# Editing a nanobody against an AbiEii/AbiGii family toxin

The target was a nucleotidyl transferase of the AbiEii/AbiGii toxin family, from the Terrabacteria group: MAESKLLLQQKALQDEASEVADELRLYELLSQAGEPVRVGSSALGLMVWRDLDMTVKCSRLNQQLTAQIASELMLHAGVRELKFINDTGVYNTDPAYPDGLYIGLKYKSQRGKEWKMDIWFVDEPERQPDLKHIVTMPEQLTQERREAILQIKSDWASRDEYGKTVRSYDIYTAVLEENIRTPEQFQAWLGQRSMNKE

The starting binder was a nanobody of 122 residues: QVQLVESGGALVQPGGSLRLSCAASGFGDWIVVTRWYRQAPGKEREWVAGIVVDIDSTSYEDSVEGRFTISRDDARNTVYLQMNSLKPEDTAVYYCTKQEGEFRRNDDYLYWGQGTQVTVSS

Structure prediction before any mutation:
Amino acid sequence: MAESKLLLQQKALQDEASEVADELRLYELLSQAGEPVRVGSSALGLMVWRDLDMTVKCSRLNQQLTAQIASELMLHAGVRELKFINDTGVYNTDPAYPDGLYIGLKYKSQRGKEWKMDIWFVDEPERQPDLKHIVTMPEQLTQERREAILQIKSDWASRDEYGKTVRSYDIYTAVLEENIRTPEQFQAWLGQRSMNKE
Amino acid sequence: QVQLVESGGALVQPGGSLRLSCAASGFGDWIVVTRWYRQAPGKEREWVAGIVVDIDSTSYEDSVEGRFTISRDDARNTVYLQMNSLKPEDTAVYYCTKQEGEFRRNDDYLYWGQGTQVTVSS
């Protein structure tokens, strides 16, 4: 069954994400700045690609310490690219998100697989959407719903609309709140949602 | 610096076949999605097909489904578009794009190639 294949692939990706976190000693390193929390699809069990997302809950943002952590990550043999972004104060133009510091990594694992990691440091965690999701979604994620999300996500992620008018969270909302189960139902749901907004 | 290079476009008769290539150079393989687009003269660019790389999940625009197939070669960091049963309506410049990671705050790299011309005529 396609649904069973997607669950097995997701589980393998999620287990691999944990191995990658261990290879980089992410929790140990990030704990220097605050409380590291796994977020996003690797935390929720909704993976279709090799992304590992972390949010570090800090008492206060500390760019010097964040830079020190980044330098330690840069020295790991598998890290090819590291990106730092200061999204605080005047640089944070999106009111939906708190001020944050960002480390992005491109890492080739010991298995030879390419991973992208997004690490956010925030000192207003109550405003960080990904931290809310890992609290509210797990109780709603039955195996049936997880399979539906993976089916829809795997079908829609390569379409033109993805990243423009359709995001992963739209899929999660459709399945969890509107009882959508298939890519075709999701398409119909999107059509009705667009008419309601306009 | 990142470069995407499409190749394989040619002049072909109706009913013929071509295989387009989208090769990435100058960076690693942190690509989660590859999409193909095409643009005919005087028309808007349109999506043709896509693949979610890590799980080999493909999707196709209705007019090409059954005729076009995406495949990939990880060793060469290349995605292919096999185009069979070509029709004059398939005449266009074909572009590939590659996406790094899911779109989130500061997910910002969607890369485009320069395109390769496919002409289907008798």
């Amino acid at each position: 069954m396609a649904e069973s294949k997607l669950l097995l692939q997701q589980k393998a990706l999620q287990d691999e994400a944990s191995e990658v976190a261990d290879e980089l000693r992410l929790y140990e390193l990030l704990s220097q700045a605050g409380e590291p929390v796994r977020v996003g699809s690797s935390a929720l069990g909704l993976m279709v690609w090799r992304d590992l997302d972390m949010t570090v809950k800090c008492s206060r943002l500390n760019q010097q310490l964040t830079a020190q952590i980044a330098s330690e990550l840069m020295l790991h043999a598998g890290v090819r690219e590291l990106k730092f972004i200061n999204d605080t104060g005047v640089y944070n133009t999106d009111p939906a998100y708190p001020d944050g510091l960002y480390i992005g990594l491109k890492y080739k694992s010991q298995r030879g697989k390419e991973w992208k990691m997004d690490i956010w440091f925030v000192d207003e965690p109550e405003r960080q959407p990904d931290l809310k999701h890992i609290v509210t979604m797990p109780e709603q994620l039955t195996q049936e719903r997880r399979e539906a999300i993976l089916q829809i996500k795997s079908d829609w992620a390569s379409r033109d609309e993805y990243g423009k008018t359709v995001r992963s969270y739209d899929i999660y909302t459709a399945v969890l709140e509107e009882n959508i189960r298939t890519p075709e139902q999701f398409q119909a749901w999107l059509g009705q949602r667009s008419m309601n907004k306009e | 610096q990142v470069q995407l290079v499409e190749s394989g476009g040619a002049l072909v008769q109706p009913g013929g076949s071509l295989r387009l290539s989208c090769a990435a150079s100058g960076f690693g393989d942190w690509i989660v999605v590859t999409r193909w687009y095409r643009q005919a003269p005087g028309k808007e660019r349109e999506w043709v097909a896509g693949i979610v790389v890590d799980i080999d999940s493909t999707s196709y625009e209705d007019s090409v489904e059954g005729r076009f197939t995406i495949s990939r070669d990880d060793a060469r960091n290349t995605v292919y578009l096999q185009m069979n049963s070509l029709k004059p309506e398939d005449t266009a410049v074909y572009y590939c794009t590659k996406q790094e990671g899911e779109f989130r705050r500061n997910d910002d790299y969607l890369y485009w190639g320069q395109g390769t011309q496919v002409t289907v005529s008798s």

The site included a target loop around W49, a helix and loop running from S154 to G163, and strands bearing charged residues such as D87, K106 and E114. The nanobody met it with its three binding loops, CDR1 to CDR3, and part of its framework. Numbering is sequential along each chain and follows no antibody scheme.

However plausible they look, all structures and binding effects here were computed, not measured. Each variant was compared with the best design so far, called the parent sequence.

## CDR1 and CDR2 around target W49 and S158

The first variant was R35E/D54T. Binder R35 had hydrogen-bonded to the backbone of target A157, S158 and R159, while binder D54 had lain against target W49 and formed a salt bridge with R50. The variant showed far poorer predicted binding, and no reliable pose emerged. Glutamate cannot replace arginine as a donor to backbone carbonyls, a plausible cause, although this pair alone could not separate the edits.

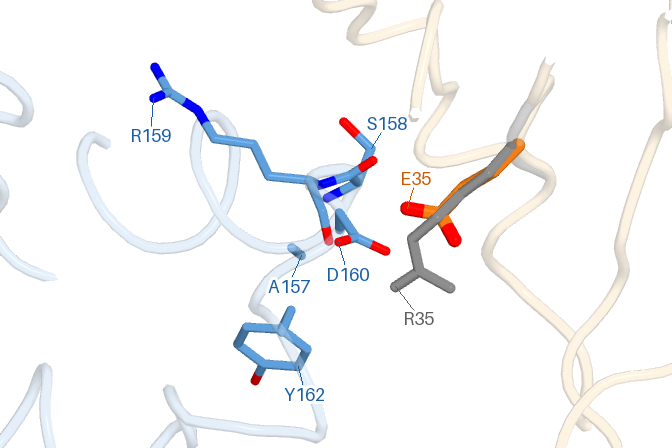
R35E near target A157, S158 and R159, with the variant laid onto the earlier pose, the old side chain gray, the new one orange and target residues blue. Here and below, any dashes link polar atoms that lie close in one sampled model; the discussion ignores those that don't recur across predictions.

V52S changed a CDR2 valine nestled among target V48, W49, A157 and S158. Per the model, binding moved sharply downward relative to the parent sequence. The binder could not be placed with confidence. Serine was probably too small and polar for these largely nonpolar surroundings.

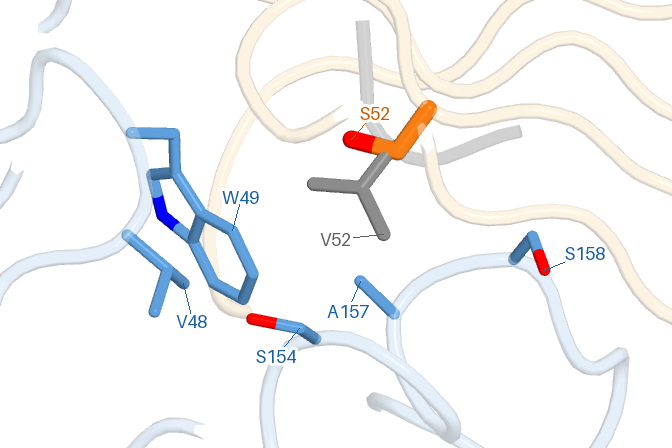
V52S among target V48, W49, A157 and S158.

In W30R/I51T, the CDR1 tryptophan had rested on target R80, K106, E114 and W115, whereas the CDR2 isoleucine had only grazed target S158. The pair was expected to weaken the complex. Binder R30 retained contact with target E114 alone, and binder T51 stayed peripheral. Arginine may have suited the nearby positive charges poorly, or threonine may have unsettled CDR2.

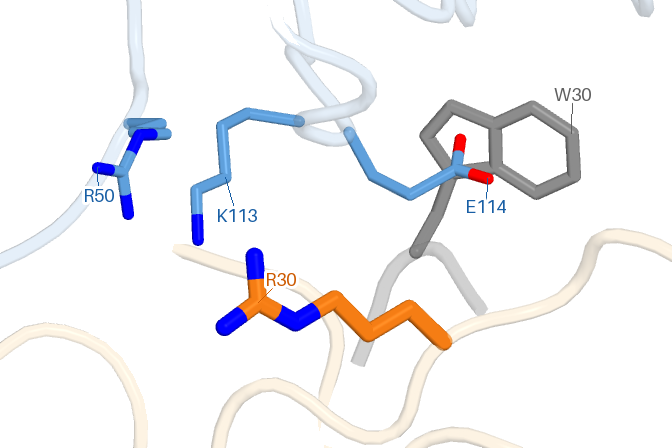
W30R near target R50, K113 and E114, with the old binder laid onto the new pose.

I55P replaced a CDR2 isoleucine that touched target Q9, V48 and S154. Under this variant, interaction was predicted to be strongly disfavoured, with no dependable pose to inspect. Proline restricts the backbone and offers less nonpolar reach, and either could have mattered.

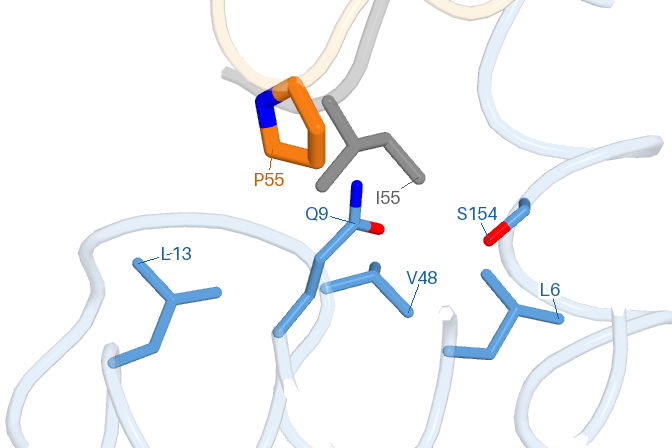
I55P beside target Q9, V48 and S154.

I55G removed the same side chain altogether. The model estimated that this greatly diminished binding, and the pose was again uncertain. Since rigid proline and flexible glycine fared alike, the simplest inference was that this spot needed isoleucine's nonpolar bulk, though both could also have distorted the loop.

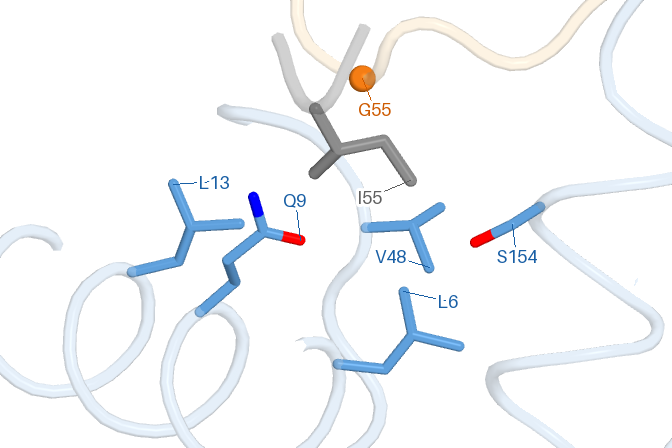
I55G beside target Q9, V48 and S154.

## CDR3 and CDR1 along the target's loops and strands

E102F altered a CDR3 glutamate that lay against target W49 and Y162 and hydrogen-bonded to D51, Y162 and S168. The variant showed better predicted binding and became the parent sequence. Binder F102 gave up those bonds and settled against target W49, Y162 and G163. A ring probably suited these aromatic neighbours better than a charge, which is costly to withdraw from water.

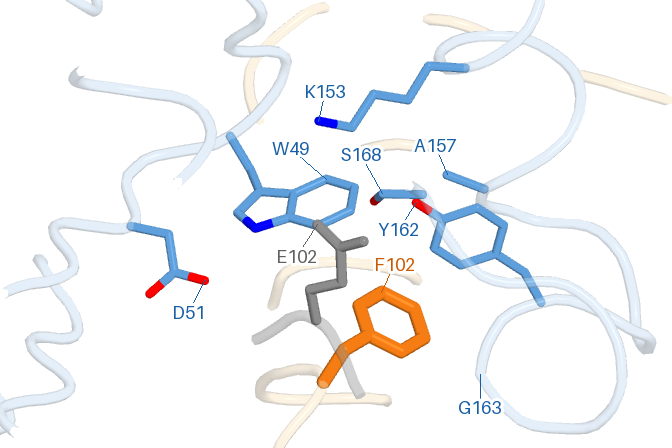
E102F with target W49, D51, Y162, G163 and S168.

W30S/R104Y edited two loops. In the new parent sequence, binder W30 touched target E114, W115 and K116, while binder R104 lay along target Y97 and W120 and hydrogen-bonded to Q128. Modelled binding moved downward. The serine hydrogen-bonded to target E114, and the tyrosine kept target W120 and made a backbone bond to D118, but lost Y97 and Q128. Either edit could have been responsible.

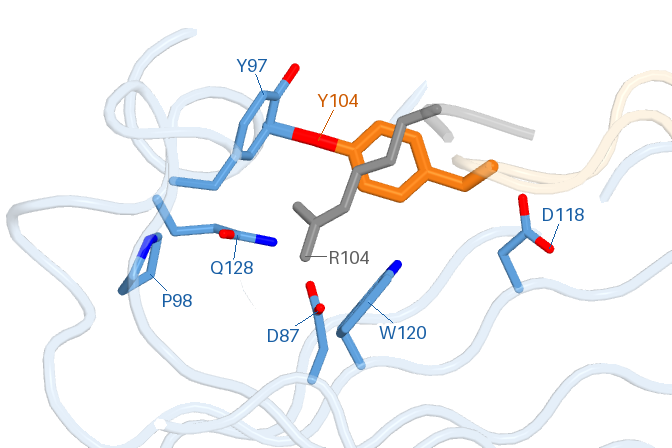
R104Y with target Y97, D118, W120 and Q128.

R104Y was then made alone, replacing the same arginine beside target Y97 and W120. It was expected to weaken the complex. The tyrosine met target I85, Y102 and W120 and hydrogen-bonded to D87, so it was hardly short of partners. The likely loss was positive charge near the acidic target residues D87 and D118, which could also explain the preceding result without involving W30S.

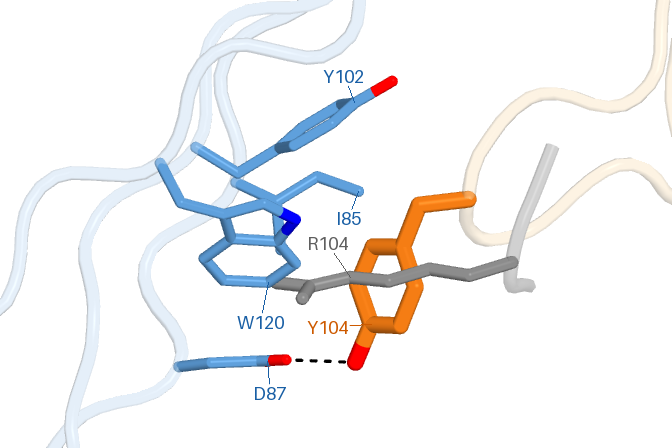
R104Y with target I85, D87, Y102 and W120, the old binder laid onto the new pose.

R104Q exchanged that arginine for a flexible, neutral amide. Interaction with the target was computed to be disfavoured. The glutamine hydrogen-bonded to target W120 and, through its backbone, to D118. Neither neutral replacement matched arginine, which supported the idea that charge mattered here, perhaps along with reach.

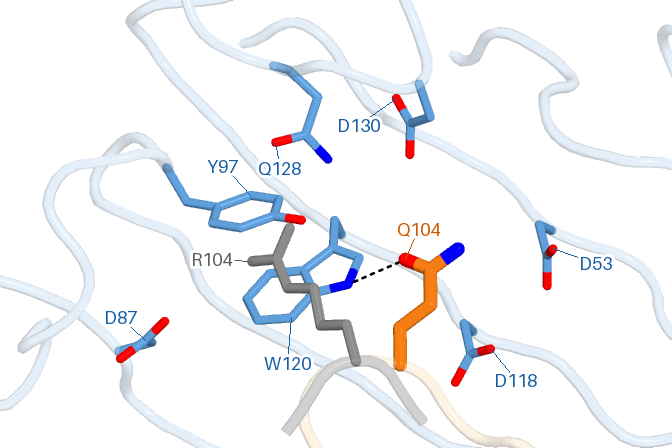
R104Q near target D87, Y97, D118 and W120.

## CDR2 and the CDR1 edge

S57T added a methyl group to a binder serine that sat against target S154 and hydrogen-bonded to its backbone. The model estimated that this greatly diminished binding, and it offered no trustworthy pose. There may have been no room for a branched side chain so close to the helix.

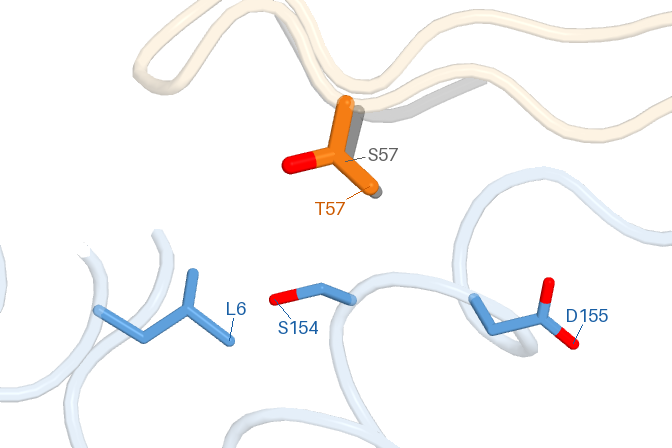
S57T beside target L6, S154 and D155.

W30D/V52L replaced the binder tryptophan on target E114, W115 and K116, and the valine on target A157. The variant showed far poorer predicted binding. Binder D30 brought a negative charge close to target E114, while binder L52 reached target V48, W49 and A157. Charge repulsion was a plausible cause, but crowding by the larger leucine could not be excluded.

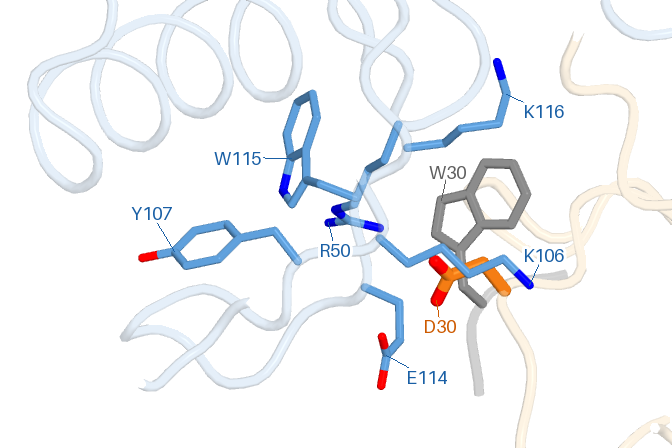
W30D near target K106, E114, W115 and K116.

D54T, now alone, removed the binder aspartate that touched target W49 and held R50 through a salt bridge and a hydrogen bond. Per the model, binding moved neither clearly up nor down, and the parent sequence was kept. The threonine leaned on target L13 and W49, and CDR1 gained hydrogen bonds to target E114. The salt bridge thus appeared replaceable, pointing to R35E as the main liability in the first variant, although that had a different parent sequence.

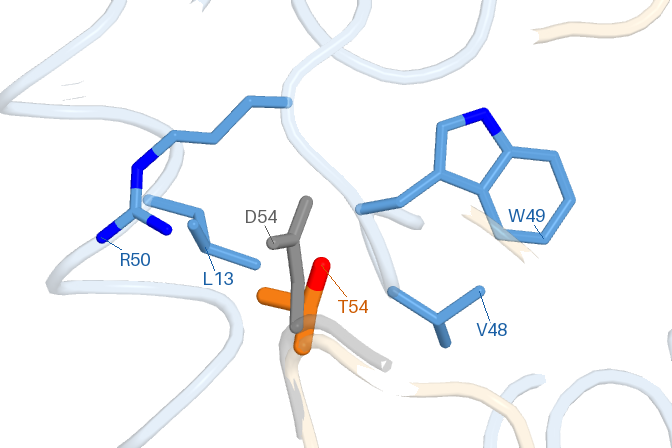
D54T with target L13, V48, W49 and R50.

## CDR3 and CDR1 around target K83, K106 and E114

D108L changed a CDR3 aspartate that only brushed target G163. The edit was expected to strengthen the complex and was carried forward alongside E102F. Binder L108 rested against target K83, and farther away binder D29 gained a salt bridge to target K108. Lysine has a long hydrocarbon stem beneath its charged tip, and leucine probably took advantage of that surface.

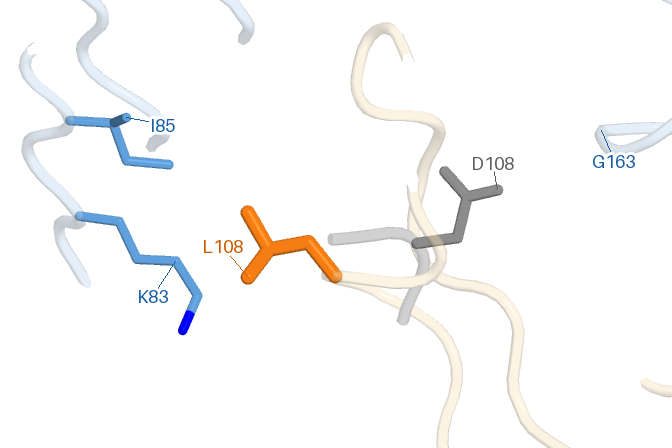
D108L with target K83, I85 and G163.

E100Y replaced a CDR3 glutamate that formed a salt bridge with target K106 while lying near the like charge of target E81. Under this variant, interaction was predicted to be strongly disfavoured, and the binder found no well-defined placement. Losing the lysine pairing, or fitting in a bulky ring, probably outweighed any relief from repulsion.

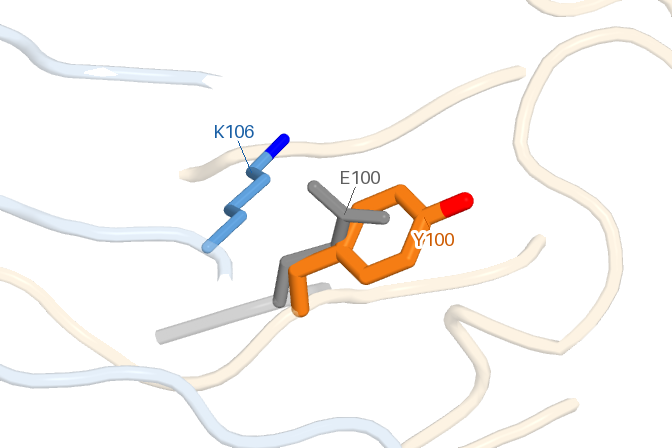
E100Y beside target K106.

In I31S/R104Y, the CDR1 isoleucine had touched target E114. The arginine had formed a salt bridge with target D87, as well as contacting Y97, P98, W120 and Q128. The model estimated that the pair diminished binding. Binder S31 had no lasting contact, and binder Y104 met target I85 and W120 and hydrogen-bonded to D87. This fitted the apparent preference for arginine, but left the share of I31S unknown.

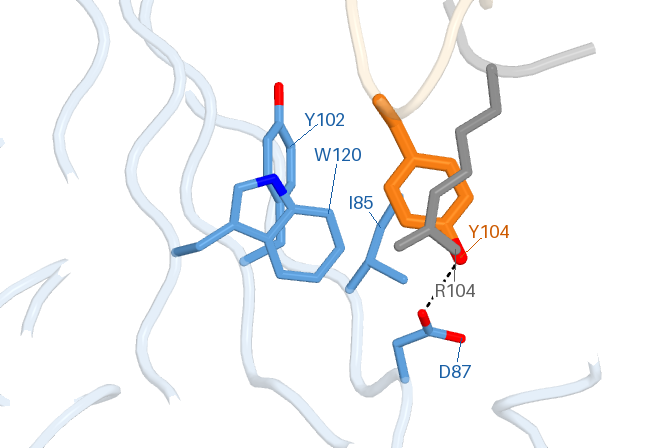
R104Y among target I85, D87, Y102 and W120, with the old binder laid onto the new pose.

Y109L altered a CDR3 tyrosine that lay against target K83, Y102 and K116 and hydrogen-bonded to Y102. The variant showed poorer predicted binding. Leucine only skimmed those residues, and binder D29 lost its links to target K108 and E114. The shorter side chain seemed unable to supply tyrosine's reach or its hydrogen bond.

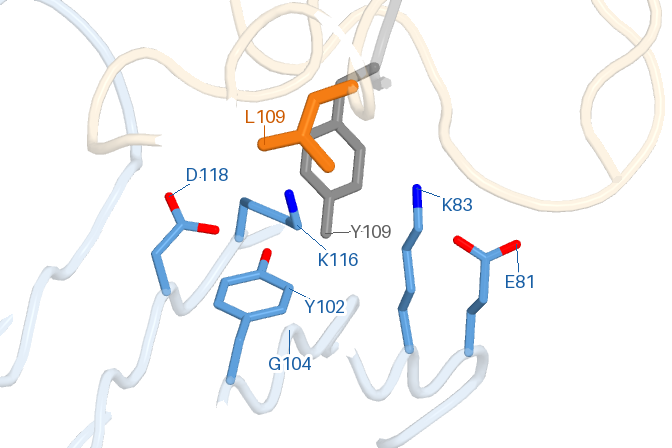
Y109L near target K83, Y102, K116 and D118.

W30S/F103G removed two aromatic side chains. Binder W30 by now had no persistent contact, whereas binder F103 sat against target I85, Y102 and W120. Modelled binding moved upward, and both edits entered the parent sequence. The serine hydrogen-bonded to target E114, and the glycine backbone to target R167. A small hydrogen-bond donor may have served CDR1 better than an idle ring, and glycine may have let CDR3 rearrange, but neither edit could be credited separately.

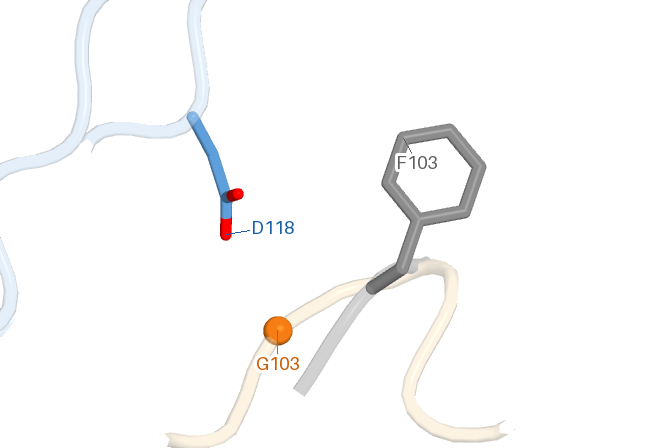
F103G near target D118, with the old binder laid onto the new pose.

G28R/Y109F changed a CDR1 glycine on the fringe of target R80 and E114, and the tyrosine that touched target K83, K106 and K116 and hydrogen-bonded to Y102. The pair was expected to weaken the complex greatly. Binder R28 formed a salt bridge with target E114 but approached the positive target residues R80 and K108. Binder F109 kept similar ring contacts without the hydrogen bond. Repulsion, the missing hydroxyl or both could have been responsible.

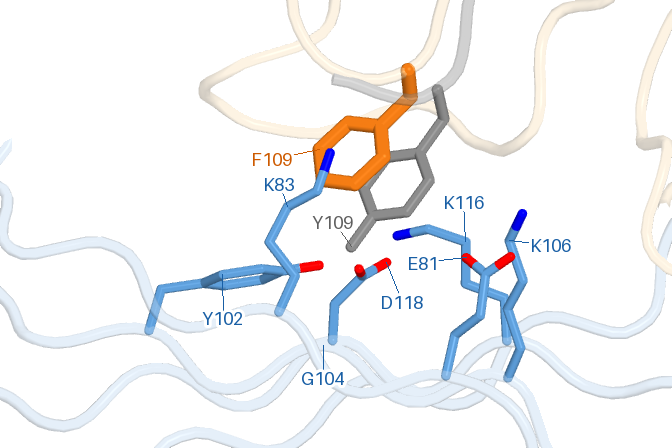
Y109F with target K83, Y102, K106 and K116.

## The whole interface

The best design carried W30S/E102F/F103G/D108L. It was predicted to bind far better than the starting nanobody, with a confidently modelled interface.

Its sequence was: QVQLVESGGALVQPGGSLRLSCAASGFGDSIVVTRWYRQAPGKEREWVAGIVVDIDSTSYEDSVEGRFTISRDDARNTVYLQMNSLKPEDTAVYYCTKQEGFGRRNDLYLYWGQGTQVTVSS

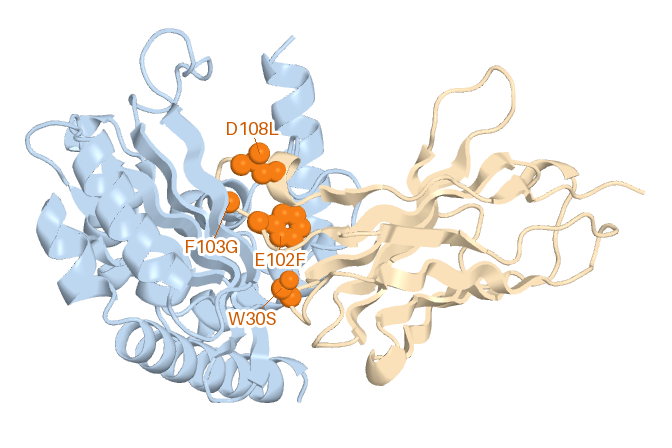
The final complex, with the target pale blue, the binder pale orange and side chains that differ from the start as orange spheres.

Around target S154 to R159, the predictions favoured keeping the binder's original fit: R35 to donate hydrogen bonds to the target backbone, nonpolar V52 and I55, and a small serine at 57. Binder position 54 tolerated threonine. Framework residues Y37 and W47 also contacted target D160, but were never varied.

In CDR3, the predictions favoured glutamate at 100 opposite target K106, an aromatic ring at 102 against target W49 and Y162, and arginine at 104 near target D87 and W120. They also favoured leucine at 108 along target K83, and tyrosine at 109 within reach of target Y102. Serine at binder position 30 and glycine at 103 were supported only as a pair.

The binder changes to avoid, by these predictions, were a small polar residue at 52, proline or glycine at 55, branching at 57, tyrosine at 100, neutral residues at 104 and leucine at 109. Less certainly, because they came only in paired edits, the predictions also argued against reversing the charge at 35 or adding charge at 28 or 30, where the target presented positive and negative groups side by side.